Interviewer: How does a binder cover a surface where a small hydrophobic patch lies among histidines, arginines and acidic side chains? That is the problem at this site on the HTH-type transcriptional regulator tdfR, from Enterobacteriaceae.

The target sequence is: MNLSITDDITFRKLTIFMTFMEKGNIARTAEALDISGVSVHRALHTLEENVRCPLFVHKGRNLIAQPAAWTLLEYSRK

The starting minibinder, 85 residues long, is: SKEIEELVKEVKEVREELRKIVIEKKKKGKPVPESIIIAALSEAFGKLFLDLVKEAVEKGYDEEAIEALREEIESYKRAIKELNN

Predicted complex (target, then binder):
Amino acid sequence: MNLSITDDITFRKLTIFMTFMEKGNIARTAEALDISGVSVHRALHTLEENVRCPLFVHKGRNLIAQPAAWTLLEYSRK
Amino acid sequence: SKEIEELVKEVKEVREELRKIVIEKKKKGKPVPESIIIAALSEAFGKLFLDLVKEAVEKGYDEEAIEALREEIESYKRAIKELNN
């Protein structure tokens, strides 16, 4: 992963992402972080744009984590 | 609320423009990044975003809703610029 293209990735966006991977859905993530659900969704979308690969597939209101999301999670835990 | 309504209209218009470009590129066999394909073509993606905007406004998070709408519009505009290059 080329992190230099991710100057827009911040610890806040990664924190939201890591919390989402733990909590499993946008509503629980938003509650845990005391932010709006739209802010969670935007952070995940911005992260996908910055890493230039899909992290989630949307099925209704569900987000299904793709392999790249699990890889990113392992990297972020360092 | 009027600013939010105008931004909702704009995000839908820009997303539709991106959708048309993505469809045209795919018909010609041209590569499009998968993340752009999902953002442009997934109806679930588009609907969820707008539902979350509505929920944010209902809960009094108007400023977050405005920021999210503006950022989403800019994301689509960047994708359009990239694909037209």
């Amino acid at each position: 992963m080329n992190l230099s293209i991710t100057d827009d990735i911040t610890f806040r966006k990664l924190t939201i992402f890591m919390t989402f991977m733990e909590k499993g859905n946008i509503a629980r993530t938003a509650e845990a972080l005391d932010i709006s659900g739209v802010s969670v969704h935007r952070a995940l979308h911005t992260l996908e744009e910055n890493v230039r690969c899909p992290l989630f597939v949307h099925k209704g209101r569900n987000l299904i984590a793709q392999p790249a999301a699990w890889t990113l999670l392992e990297y972020s835990r360092k | 609320s009027k600013e939010i309504e105008e931004l909702v209209k704009e995000v839908k218009e820009v997303r539709e423009e991106l959708r048309k470009i993505v469809i045209e590129k795919k018909k010609k066999g041209k590569p499009v990044p998968e993340s752009i394909i999902i953002a442009a073509l997934s109806e679930a993606f588009g609907k969820l975003f707008l539902d979350l905007v509505k929920e944010a406004v209902e809960k009094g998070y108007d400023e977050e809703a405005i920021e999210a709408l503006r950022e989403e519009i800019e994301s689509y505009k960047r994708a359009i610029k990239e694909l037209n290059n």

Designer: It has to bury nonpolar surface while finding partners for polar groups that lose their water. Every structure here is computed, and each edit's effect is inferred from the predicted interface rather than measured. Each round is compared with the parent, the best design so far.

Interviewer: The first round makes Glu34Ile in the binder's helix 2 and Tyr61Ser in a loop. The old residues rest on target Pro54 and Ser36, respectively. What happens?

Designer: The pair is predicted to be strongly deleterious, and no reliable bound arrangement emerges. Serine may be too small to replace the ring, but either edit could be responsible.

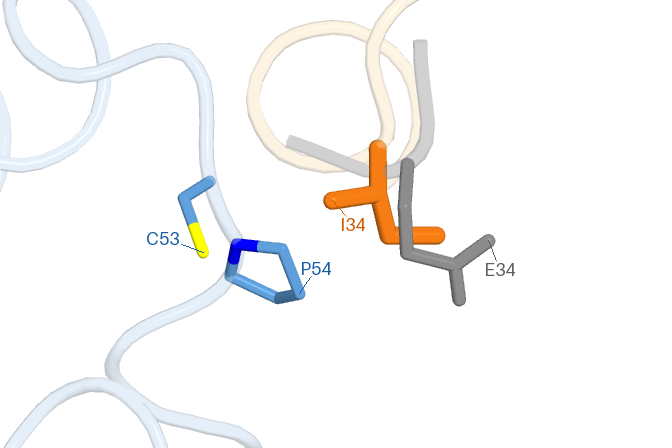
Glu34Ile beside target Cys53 and Pro54, with the old side chain gray, the new one orange and target residues blue. Each close-up shows one of several predicted models, with close polar atoms joined by dashes; only those that persist from model to model count as bonds in the text.

Interviewer: What about Ser35Tyr with Glu72Met? Binder Ser35 touches target Cys53, while Glu72, in helix 4, salt-bridges target Arg42 and hydrogen-bonds to target His45.

Designer: This is predicted to be highly deleterious, leaving the binder's placement uncertain. Removing a charge partner of Arg42 is a plausible cause, though the edits aren't separated.

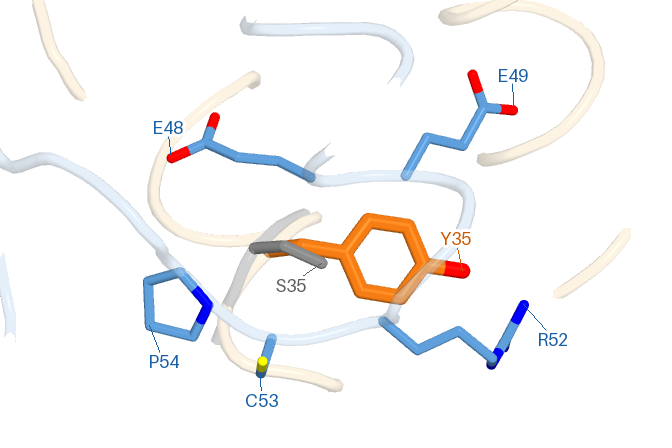
Ser35Tyr laid onto the parent's pose, near target Glu49, Arg52, Cys53 and Pro54.

Interviewer: Binder Asp51, in helix 3, forms a salt bridge with target Arg61. How does Asp51Asn fare?

Designer: On its own, it is predicted to be strongly deleterious, with no dependable pose. Asparagine is about the same size but uncharged, which suggests the charge matters in this parent.

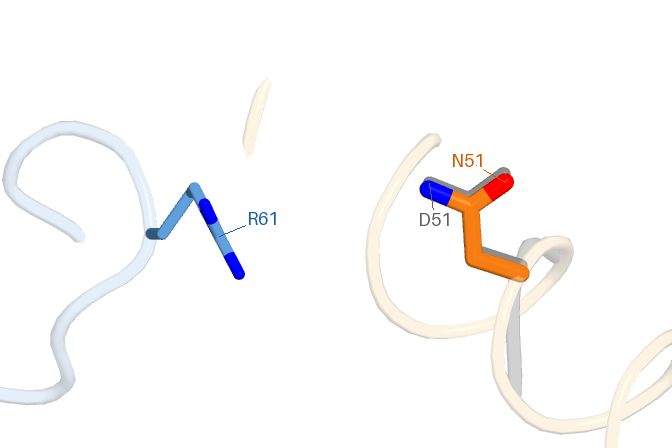
Asp51Asn beside target Arg61.

Interviewer: Next come Glu64Tyr and Glu71Lys, in helix 4. Glu64 hydrogen-bonds to target Ser36 and Ser39, and Glu71 pairs with target Arg42.

Designer: The predicted effect is large and deleterious, and the complex becomes uncertain. Tyrosine may fit poorly against the serines, and lysine may repel the arginine.

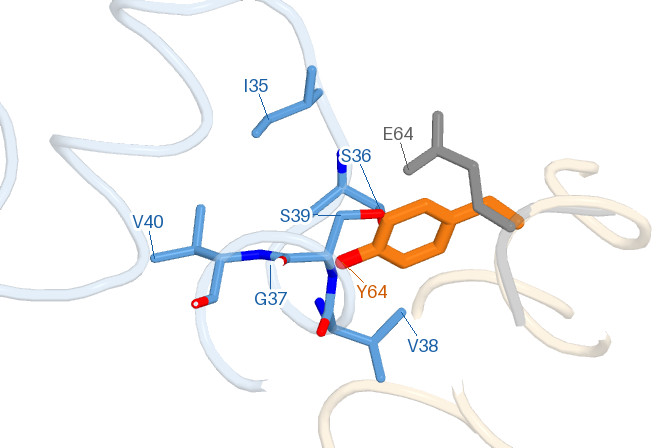
Glu64Tyr overlaid on the parent's pose, near target Ser36 and Ser39.

Interviewer: And Asp51Trp with Glu82Asn? Those binder acids pair with target Arg61 and, from helix 4, target Arg52.

Designer: Together they are predicted to be severely deleterious. There is no trustworthy pose to inspect, but giving up both salt bridges could explain it.

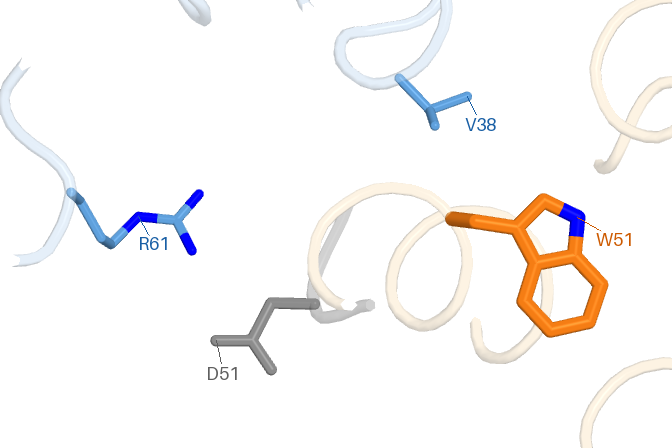
Asp51Trp placed on the parent's pose, beside target Val38 and Arg61.

Interviewer: Helix 3 then takes Phe49Ser and Leu52Phe. Phe49 lies against target Val38, His41 and Arg42, and Leu52 against target Ile26, Gly37, Val38 and His41.

Designer: That is predicted to be strongly deleterious, without a convincing pose, so the starting design remains the parent. Serine probably uncovers nonpolar surface, while phenylalanine may crowd the space leucine fills.

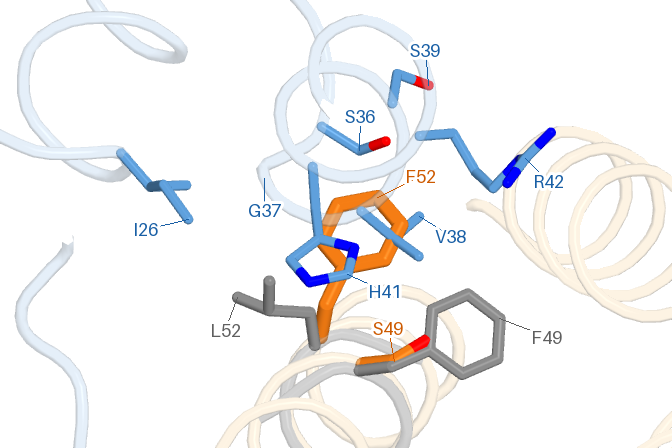
Leu52Phe and Phe49Ser laid onto the parent's pose, near target Ile26, Val38, His41 and Arg42.

Interviewer: What of Phe45Tyr with Tyr61Arg? Binder Phe45, in helix 3, contacts target His41, His45 and His58, and the loop's Tyr61 touches target Ser36.

Designer: The combination is predicted to be strongly beneficial and becomes the parent. Tyr45 keeps those histidine contacts and adds a hydrogen bond to His45. The binder's new Arg61 lies along target Ile35 and Ser36, salt-bridges target Asp34 and hydrogen-bonds to its backbone. Either gain may outweigh binder Ala68 losing touch with target Arg42.

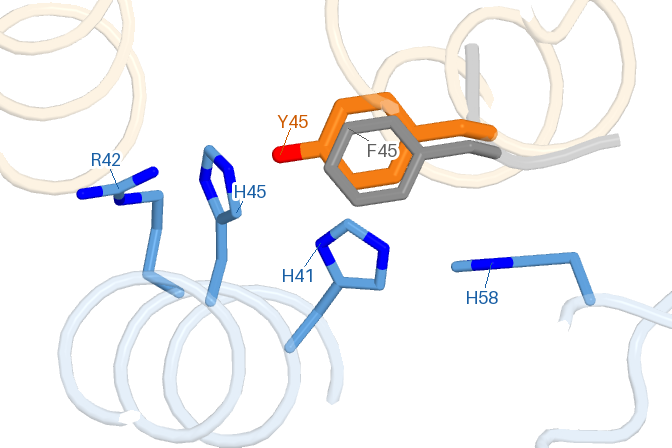
Phe45Tyr among target His41, Arg42, His45 and His58.

Interviewer: Now Asp51Tyr and Arg61Leu. In this parent, binder Asp51 only grazes target Arg61, while binder Arg61 engages target Asp34, Ile35 and Ser36.

Designer: A strongly deleterious result is predicted, with no clear placement. Leucine cannot make arginine's polar bonds to Asp34, although the bulky tyrosine may also contribute.

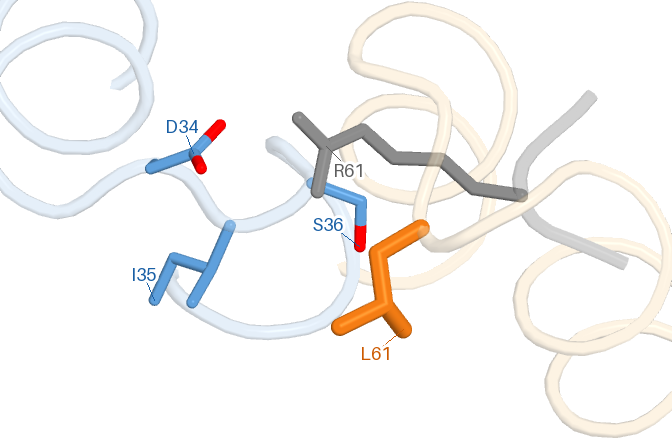
Arg61Leu overlaid on the parent's pose, beside target Asp34, Ile35 and Ser36.

Interviewer: Binder Glu72 still pairs with target Arg42. What does Glu72Pro do?

Designer: It is predicted to be severely deleterious and yields no reliable complex. Proline removes the charge and lacks the backbone hydrogen a helix needs, so it may also distort helix 4.

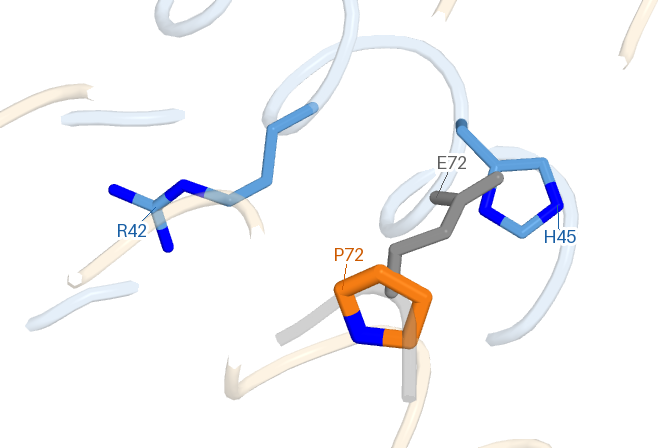
Glu72Pro near target Arg42 and His45.

Interviewer: How about Tyr45Gln, at the target's histidine cluster, with Glu71Tyr, at another salt bridge to target Arg42?

Designer: These are predicted to be deleterious. Gln45 touches only target His58, with a hydrogen bond. Tyr71 lies on target Arg42, His45 and Thr46 and hydrogen-bonds to Glu49, but binder Glu34, Leu48 and Phe49 all lose some packing. The new contacts apparently don't repay the losses.

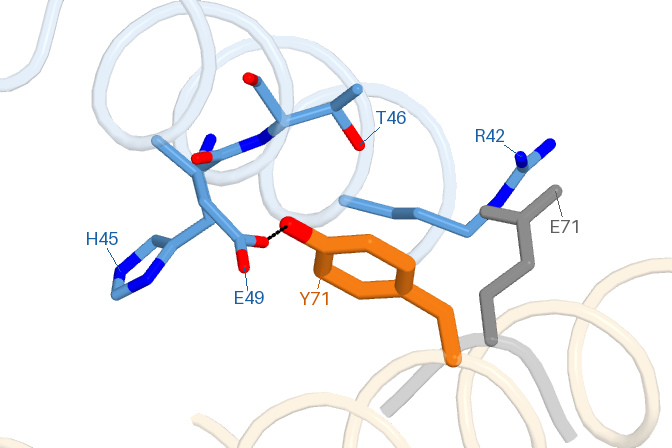
Glu71Tyr beside target Arg42, His45, Thr46 and Glu49.

Interviewer: Glu71Tyr appears again, with Ser75Tyr in the same helix. Glu71 pairs with target Arg42, and Ser75 hydrogen-bonds to target Arg42 and Glu49.

Designer: Here the prediction is strongly deleterious. Tyr71 repeats its contacts, Tyr75 meets target His45 and Glu49, and binder Ala68 regains target Arg42. However, binder Glu72 loses its salt bridge, and Leu48 and Phe49 lose packing. Two rings may disrupt the polar network around Arg42.

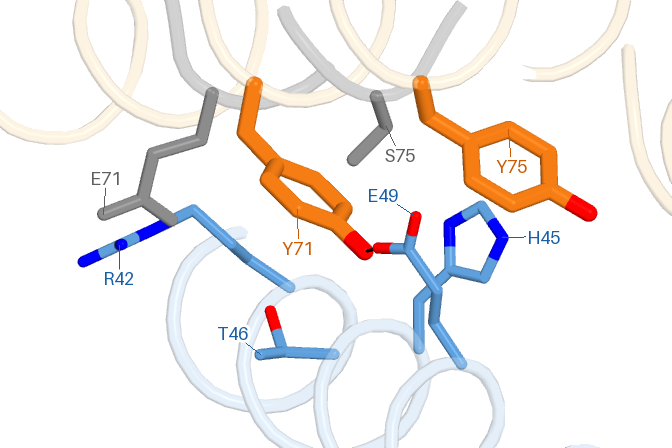
Glu71Tyr and Ser75Tyr near target Arg42, His45, Thr46 and Glu49.

Interviewer: Binder Ala39, in helix 2, scarcely reaches target His45. What follows from Ala39Met?

Designer: The edit is predicted to be beneficial and is carried forward. Methionine settles against His45, so its longer, flexible side chain probably fills spare room, though binder Glu34 slips off target Pro54.

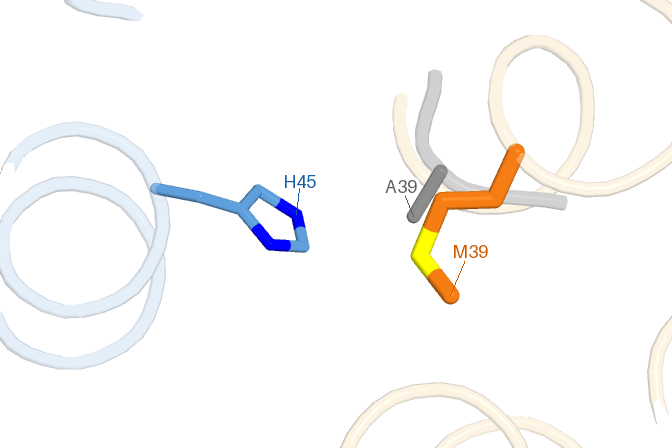
Ala39Met beside target His45.

Interviewer: And Leu52Asn, where the binder's leucine covers target Ile26, Gly37, Val38 and His41?

Designer: That is predicted to be highly deleterious. Asparagine retains only Gly37 and Val38, and binder Phe49 loses target His41. An amide is costly to bury without hydrogen-bond partners, so this patch seems to need a hydrophobic side chain.

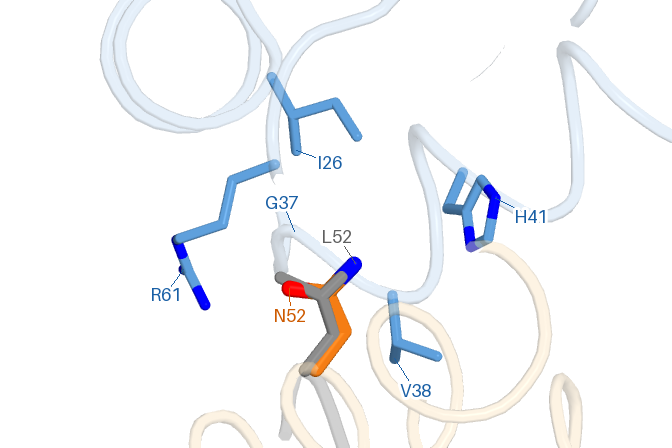
Leu52Asn near target Ile26, Gly37, Val38 and His41.

Interviewer: Another round combines Glu64Gln and Glu71Lys. Binder Glu64 touches target Ile35 and bonds to Ser36 and Ser39, while Glu71 pairs with target Arg42.

Designer: They are predicted to be strongly deleterious, with no credible pose. Both rounds containing Glu71Lys fare badly, consistent with charge repulsion, but both also remove the acid at position 64, so the cause stays open.

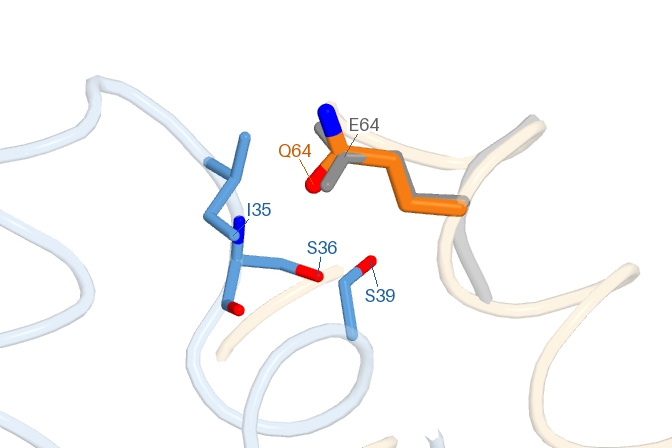
Glu64Gln laid onto the parent's pose, beside target Ile35, Ser36 and Ser39.

Interviewer: In the current parent, binder Asp51 again salt-bridges target Arg61. What about Asp51Glu?

Designer: It is predicted to be neutral, and the parent keeps aspartate. Glutamate makes the same bridge, suggesting that charge matters more here than exact length.

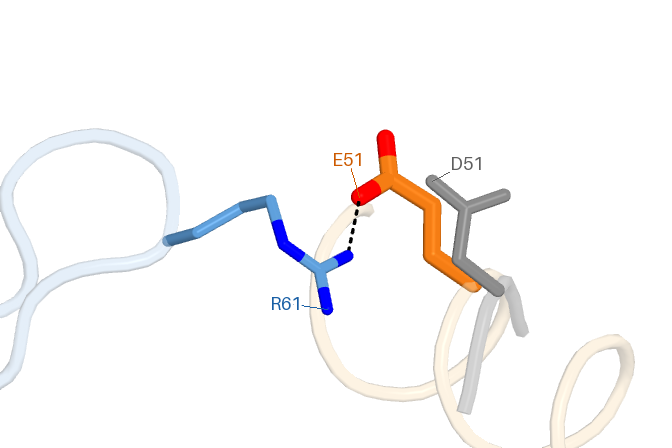
Asp51Glu beside target Arg61.

Interviewer: Take Ser35Tyr with Tyr45Arg. Binder Ser35 now has no consistent target contact, and Tyr45 rests on target His41 and His58.

Designer: This pair is predicted to be beneficial and gives the new parent. Tyr35 spreads over target Glu49, Arg52, Cys53 and Pro54, hydrogen-bonding to Arg52. Arg45 lies against target His45 and His58, though near the like charge of Arg42. Binder Glu34 and Ile38 regain target Pro54, Met39 shifts from target His45 to Glu49, and binder Asp51 loses its bridge, so that pairing isn't always required. Tyrosine's broad contact may drive the gain, but neither edit is isolated.

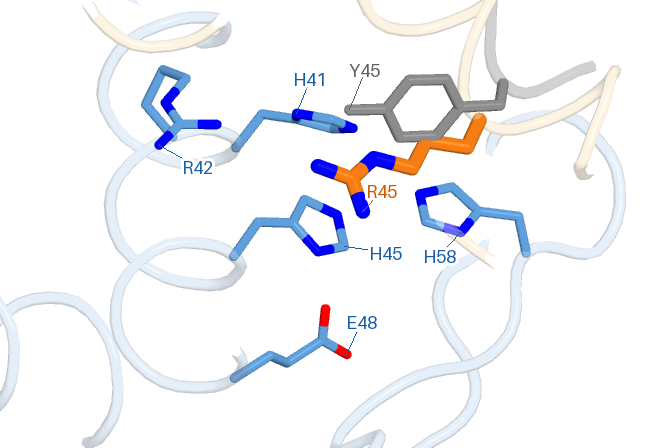
Tyr45Arg among target His41, Arg42, His45, Glu48 and His58.

Interviewer: What happens with Tyr35Gln and Arg45Ala, replacing the ring by target Arg52 and Pro54 and the arginine on target His45 and His58?

Designer: The change is predicted to be deleterious, so the parent stays. Gln35 reaches only target Arg52 and Cys53, and Ala45 only target His58, which binder Ala44 no longer touches. Binder Met39, Leu48 and Glu72 pick up histidine contacts, apparently too little to offset the smaller side chains.

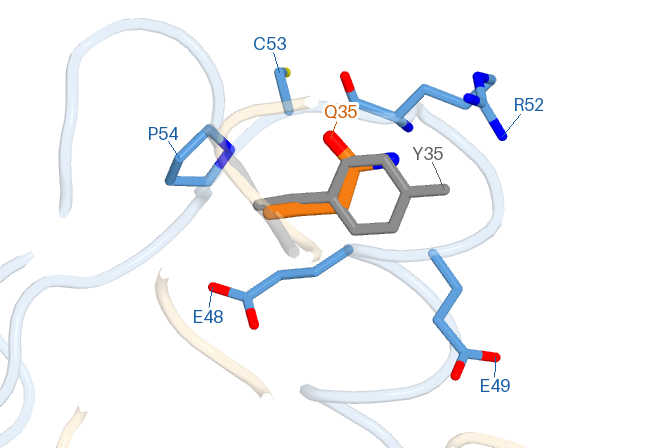
Tyr35Gln near target Glu49, Arg52, Cys53 and Pro54.

Interviewer: Which design comes out best overall?

Designer: The one carrying Ser35Tyr, Ala39Met, Phe45Arg and Tyr61Arg relative to the start. Its interface is confidently modelled and predicted to be far better.

Its sequence is: SKEIEELVKEVKEVREELRKIVIEKKKKGKPVPEYIIIMALSEARGKLFLDLVKEAVEKGRDEEAIEALREEIESYKRAIKELNN

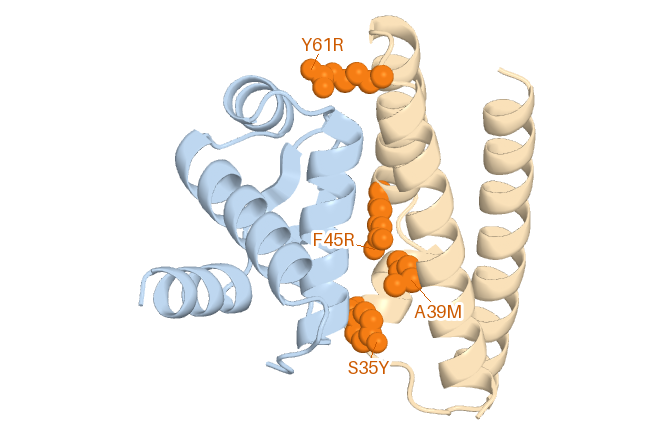
The whole final complex, with the target pale blue, the binder pale orange and side chains that differ from the start as orange spheres.

Interviewer: So what does this target want from a binder?

Designer: The predictions favor a hydrophobic center, with binder Leu48, Phe49 and Leu52 covering the area around target Val38 and His41. The evidence is clearest for Leu52. Around that center they favor acids: binder Glu71 and Glu72 at target Arg42, Glu64 at target Ser36 and Ser39, and, depending on the parent, aspartate or glutamate at position 51 facing target Arg61.

They also favor side chains with reach: methionine at binder position 39, tyrosine at 35 by target Arg52, arginine at 61 toward target Asp34, and tyrosine or arginine at 45 against the target's histidines. Of those, only methionine's benefit is seen alone.

The predictions argue against a polar residue at binder position 52, proline in helix 4, and lysine or added rings around target Arg42. New contacts tend not to pay when they cost the central packing or the charge pairs on that arginine.